# Designing a minibinder for a DjlA N-terminal domain-containing protein

The target is the co-chaperone DjlA N-terminal domain-containing protein from Bacteroidota.

Target sequence: MFLNLLKGEEKAAFLTLARRVISADSDIAQKEMTLLDSMKREMELEDELELKMAEGTIEQLCAVFSSSKSKVSALMELIGIGFVDGKFVHEEQEVIFEIARHMGISKEETTMYIDWARRVYVN

Starting binder: ESELERDIRKLRRMAEDLRERIRELAREGNEAKARAAREALEIVEERAAYVMRRYEREKRRRR

Backbone model:
Amino acid sequence: MFLNLLKGEEKAAFLTLARRVISADSDIAQKEMTLLDSMKREMELEDELELKMAEGTIEQLCAVFSSSKSKVSALMELIGIGFVDGKFVHEEQEVIFEIARHMGISKEETTMYIDWARRVYVN
Amino acid sequence: ESELERDIRKLRRMAEDLRERIRELAREGNEAKARAAREALEIVEERAAYVMRRYEREKRRRR
């Protein structure tokens, strides 16, 4: 939803991070996959950029984001993906906190974003 | 209701919730979380403005 603030490589890194969040739980929801396909289409992401990012570590993918705004935008969107089916399971939360750490976003700040997203997406 | 209209309504709800949360955090004296919530609000408001402009352009093209 906030993807208009991301640039080319950031879009590719974001999509790869989103796949990592979704894959943290072995029970991948069809709604999450449909959402990812829609995001890829909206971003008009080139296959070459996606392939470039596919093998990156979470640390490497996070290093692509160059500004506080792009990092917060990406993190908020990733949290939203975790709530797509009305849940945000522990495994997905652990990946979100790891991503936030590599983006320089504190646990306190990340918890604020998660609590807010729970109120907005679940209700 | 169109997809863009749903997005606009959702973004407005998100912004309203953030404004309320910012007031609560400021009253509690939690300036770190309040600043984080203000940054999120800026992002939500930028997205809402973008979606509204796109909606208005598409509405004009359909005439």

Every structure here is predicted, and every binding outcome is computed from those structures rather than measured.

## Helix 1 and the target's Trp116

Problem: How do the binder substitutions L11F and L18M compare with the starting design, our first reference?

Solution: The design comes out far behind in the prediction, with no reliable pose. In the reference, binder Leu11 rests on the target's Met1 and Leu18 on its Trp116. A bulky ring or a more flexible chain may fit poorly here.

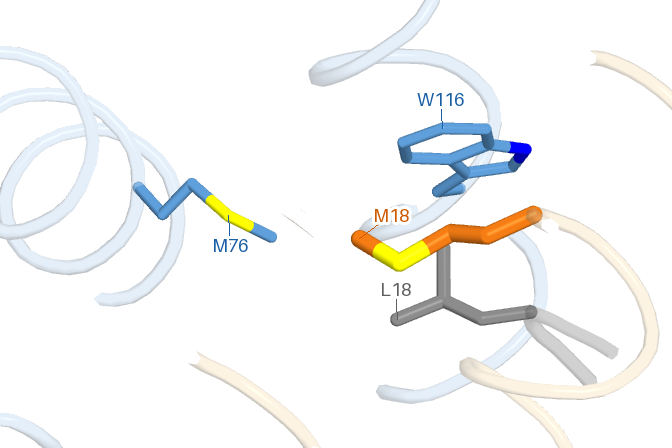
L18M near the target's Met76 and Trp116, with the old side chain gray, the new one orange and target residues blue. Here and below, any dashes link polar atoms that lie close in one sampled model; the text counts only contacts that most of the models share.

Problem: What about R13L with L18R?

Solution: Binding is predicted to be much worse, and no convincing complex forms. Binder Arg13 only grazes the target's Asn123, so replacing Leu18's hydrophobic contact against target Trp116 with a charged side chain is the likelier cost.

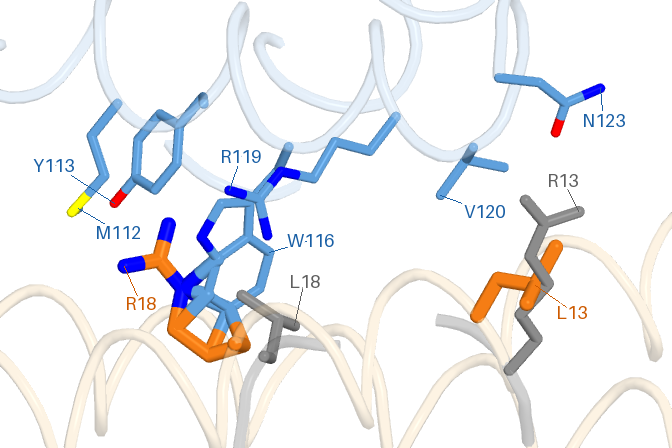
L18R and R13L near the target's Trp116, Arg119 and Asn123.

## The middle of helix 2 and the polar rim

Problem: What do N30H and I43V do?

Solution: They are predicted to be strongly deleterious, leaving the pose uncertain. Binder Asn30 hydrogen-bonds to target Glu108, while Ile43 nestles among the target's Phe2, Leu5, Lys69, Val72, Ser73 and Met76. Valine, one carbon smaller, may underfill that pocket.

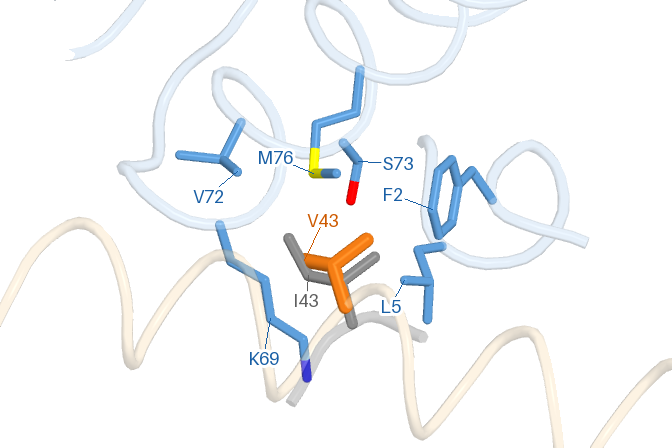
I43V among the target's Phe2, Leu5, Val72 and Met76.

Problem: How does R13M with V44A fare?

Solution: It falls far behind in the prediction, without a dependable pose. Binder Val44 touches the target's Phe2 and Trp116, and alanine may be too short to reach them, though R13M could contribute too.

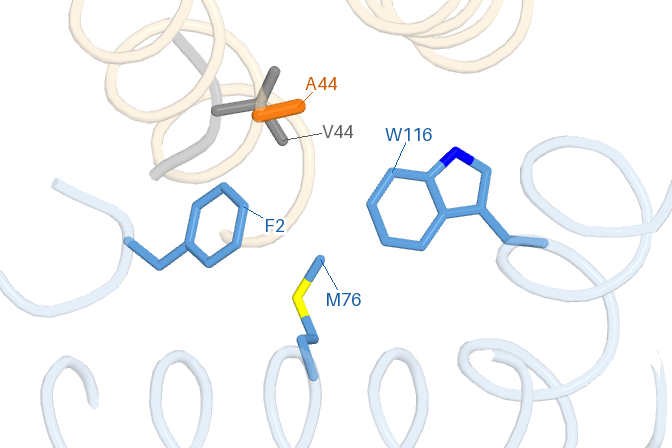
V44A beside the target's Phe2, Met76 and Trp116.

Problem: What happens with D17L and Y50E?

Solution: They are predicted to impair binding severely. In the reference, binder Asp17 lies on target Trp116 and forms a salt bridge with Arg119, while binder Tyr50 leans on target Asn4. Both positions change character, and with no settled pose their effects cannot be separated.

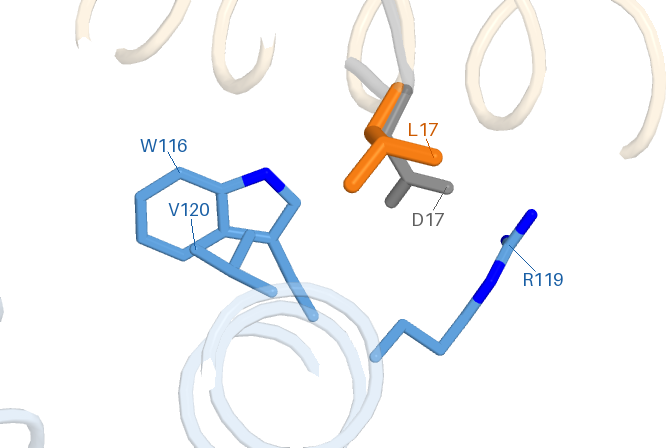
D17L near the target's Trp116, Arg119 and Val120.

Problem: What if I43V is paired with V44L?

Solution: The design is predicted to bind far worse and has no reliable placement. These binder neighbors both contact the target's Phe2. Moving a carbon from one to the other preserves total volume, which suggests that shape matters here.

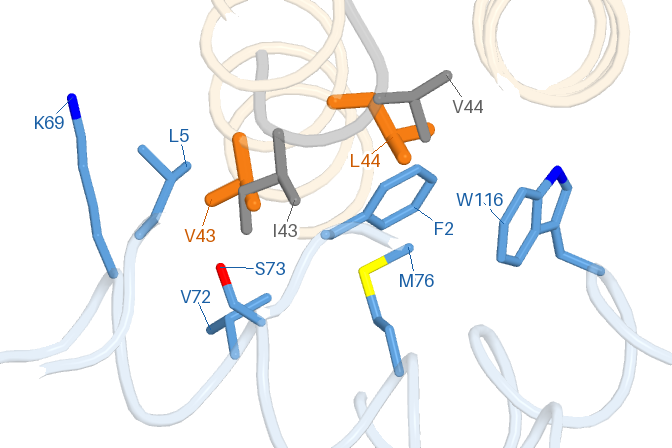
I43V and V44L near the target's Phe2, Met76 and Trp116.

Problem: What is the effect of D7V and E46Q?

Solution: The pair is predicted to be highly deleterious, and the pose becomes uncertain. Binder Asp7 has no lasting target contact, but Glu46 forms a salt bridge with target Lys69. Losing that charge pair to neutral glutamine is a plausible cause.

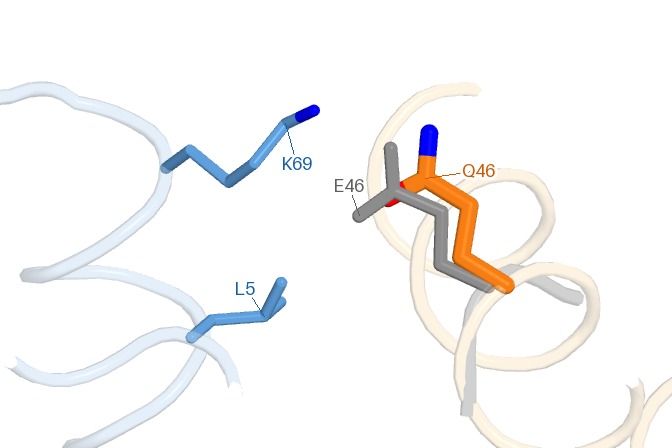
E46Q, laid onto the reference pose, near the target's Leu5 and Lys69.

## Helix 1 and the target's two ends

Problem: How do M14E and A32G compare?

Solution: They are predicted to be neutral, so the reference stays. Binder Glu14 keeps methionine's contacts with target Trp116 and Val120 but loses Phe2, and position 32 still just brushes target Glu109. Binder Arg47 trades its hydrogen bond to the target's Met1 backbone for bonds to Ser73 and Glu77, perhaps compensating.

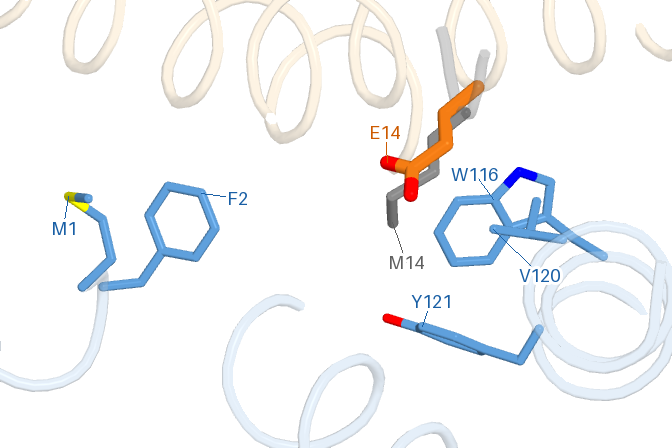
M14E near the target's Phe2, Trp116 and Val120.

Problem: Where do L11A and R13H leave the design?

Solution: It comes out ahead in the prediction and becomes the reference. Binder Ala11 gives up target Met1, His13 has no steady partner, and Met14 gains target Tyr121. Less bulk may let helix 1 settle differently, but the contacts do not clearly explain the gain.

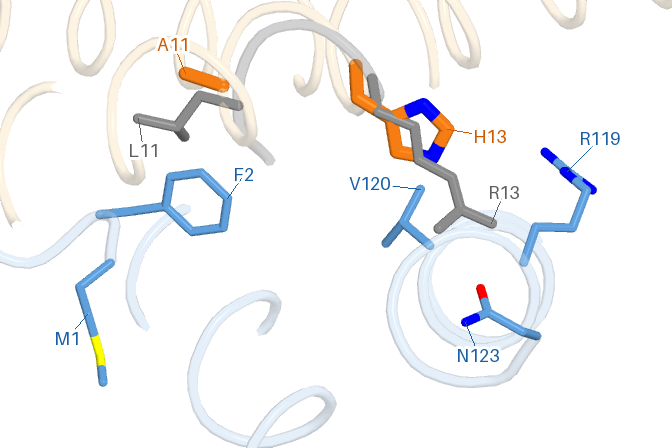
R13H and L11A near the target's Met1, Val120 and Asn123.

Problem: What do K10F and I43V do to this reference?

Solution: They are predicted to impair binding greatly, with no credible pose. Binder Lys10 lies against target Tyr121, where a rigid ring may not fit. I43V has now accompanied large predicted losses with different partners, which implicates it without isolating it.

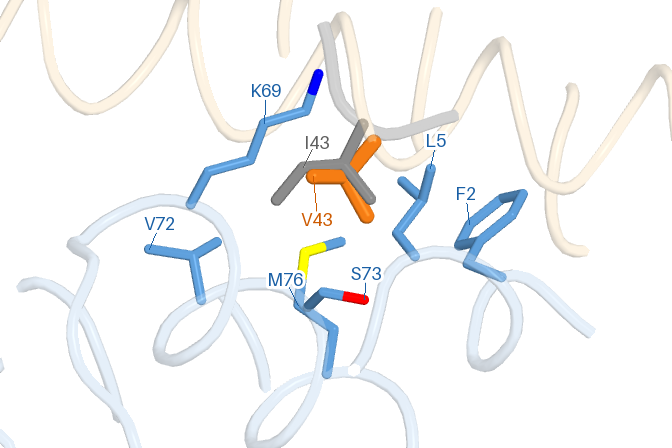
I43V among the target's Leu5, Lys69, Val72 and Ser73.

## The flanks of the interface and position 47

Problem: How does D17L fare alongside E39L?

Solution: This design is predicted to bind better, and both substitutions carry forward. Binder Leu17 loses the salt bridge but packs against target Arg119 and Val120. Binder Leu39 swaps a hydrogen bond to target Ser68 for packing and keeps Val72, while binder Glu42 gains a salt bridge with target Lys69.

Both flanks seem to welcome hydrophobic side chains. That casts suspicion on Y50E in the earlier D17L design, although the reference differed.

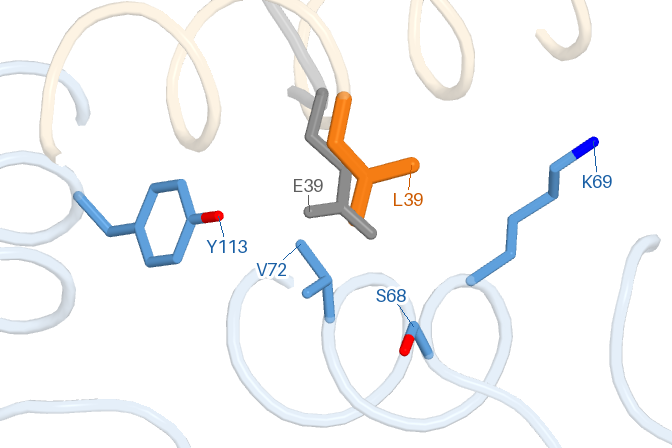
E39L beside the target's Ser68, Lys69 and Val72.

Problem: What follows from A36S and R47Q?

Solution: The design comes out behind in the prediction. Binder Ser36 adds a hydrogen bond to target Glu109, and Gln47 adds one to target Asn4 while keeping Met1 and Phe2. However, binder Ile43 loses target Leu5. The new bonds may not repay the cost of taking polar groups out of water.

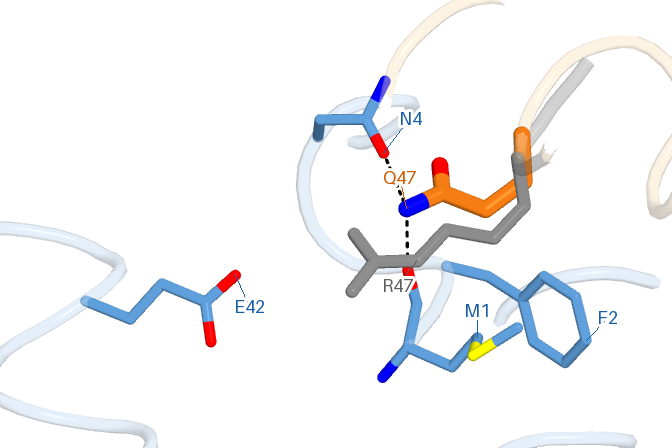
R47Q near the target's Met1, Phe2 and Asn4.

Problem: And E42R with R47H?

Solution: Binding is predicted to be far worse, with no trustworthy pose. E42R turns the binder's salt-bridge partner for target Lys69 into a like charge, so repulsion is plausible. Histidine might also disturb binder position 47's contacts with target Met1 and Phe2.

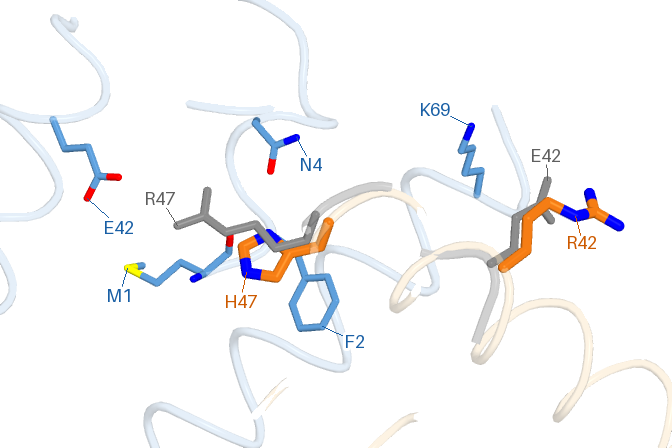
R47H and E42R near the target's Met1, Phe2 and Lys69.

Problem: What do A32S and R47A change?

Solution: The design comes out level in the prediction and is not kept. Binder Ser32 hydrogen-bonds to target Glu109. Binder Ala47 loses the bond to the target's Met1 backbone but still touches Met1 and Phe2, while binder Ala11 and Met14 also reach Met1. Arginine appears replaceable here.

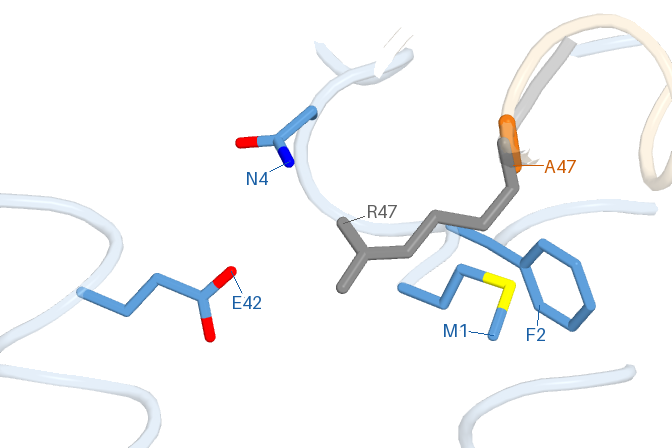
R47A near the target's Met1, Phe2 and Asn4.

## The target's C-terminal helix and N-terminus

Problem: How do L18I and K33M perform?

Solution: They are predicted to be beneficial, giving a new reference. Binder Ile18 stays on target Trp116. Where binder Lys33 touched target Glu108, methionine also covers Glu109 and Met112. Helix 1 rearranges its contacts too, with binder Lys10 and His13 reaching target Val120. Broader packing may explain the gain, though neither substitution is tested alone.

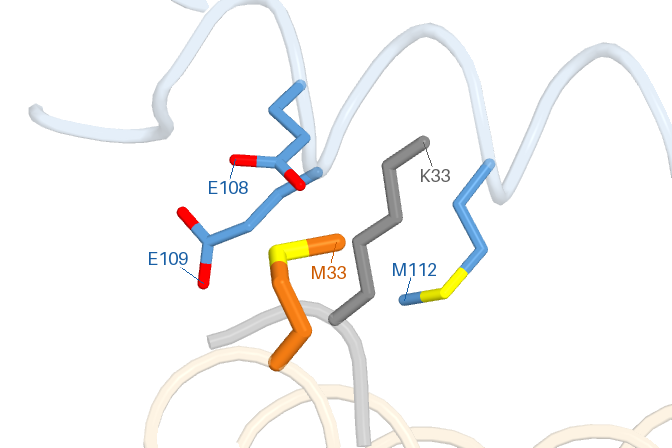
K33M against the target's Glu108, Glu109 and Met112.

Problem: What about L17V with A48K?

Solution: The design is predicted to bind worse. Binder Val17 keeps target Trp116 and Arg119, and position 48 makes no steady contact before or after. However, binder Arg21 and Ala37 lose target Trp116. Valine's shorter reach and weaker helix preference may loosen this patch.

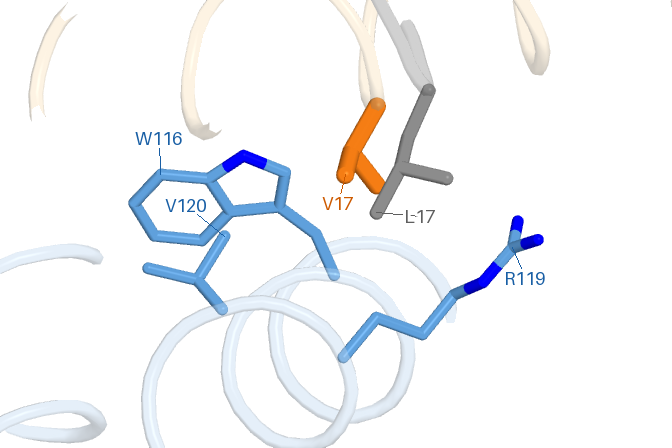
L17V near the target's Trp116, Arg119 and Val120.

Problem: What is the outcome of R47W and V51A?

Solution: They are predicted to be neutral, and the reference stands. Binder Trp47 gives up a salt bridge with target Glu77 but gains Phe2 and a hydrogen bond to the Met1 backbone. Binder Ala51 loses target Met1, so gains and losses may cancel.

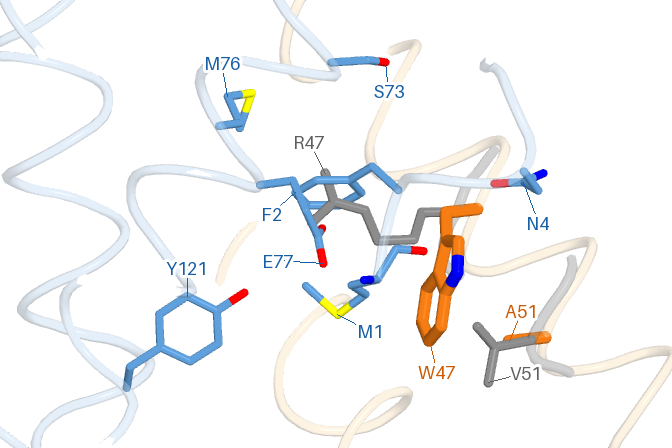
R47W and V51A near the target's Met1, Phe2 and Glu77.

## What this target wants

The best design carries L11A, R13H, D17L, L18I, K33M and E39L. It comes out far ahead of the start in the prediction, with a confidently modelled interface.

Final binder: ESELERDIRKARHMAELIRERIRELAREGNEAMARAARLALEIVEERAAYVMRRYEREKRRRR

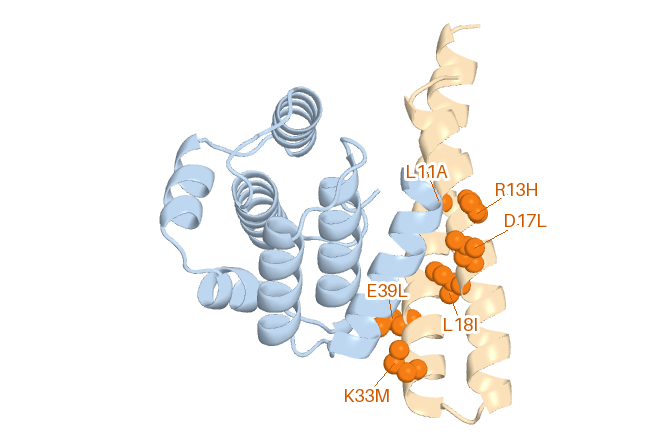
The final complex, with the target pale blue, the binder pale orange and substituted side chains as orange spheres.

The predictions favor mostly hydrophobic cover for the target's Trp116, supplied by binder Met14, Leu17, Ile18, Ala37 and Ala40. They also favor binder Met33 over target Met112, Leu39 against target Val72, and Ile43 between target Leu5 and Val72. At the rim, they favor keeping binder Glu42 and Glu46 beside target Lys69, and Tyr50 by the target's N-terminus. Binder position 11 can be small, and position 47 accepts arginine, alanine or tryptophan in the combinations tried.

The predictions disfavor designs that shrink binder Ile43, resize Val44, put arginine at 18, add aromatic rings at 10 or 11, or remove the negative charges facing target Lys69. Extra hydrogen bonds near target Glu109 bring no predicted gain. Because every substitution comes with a partner, each single-position preference remains an inference.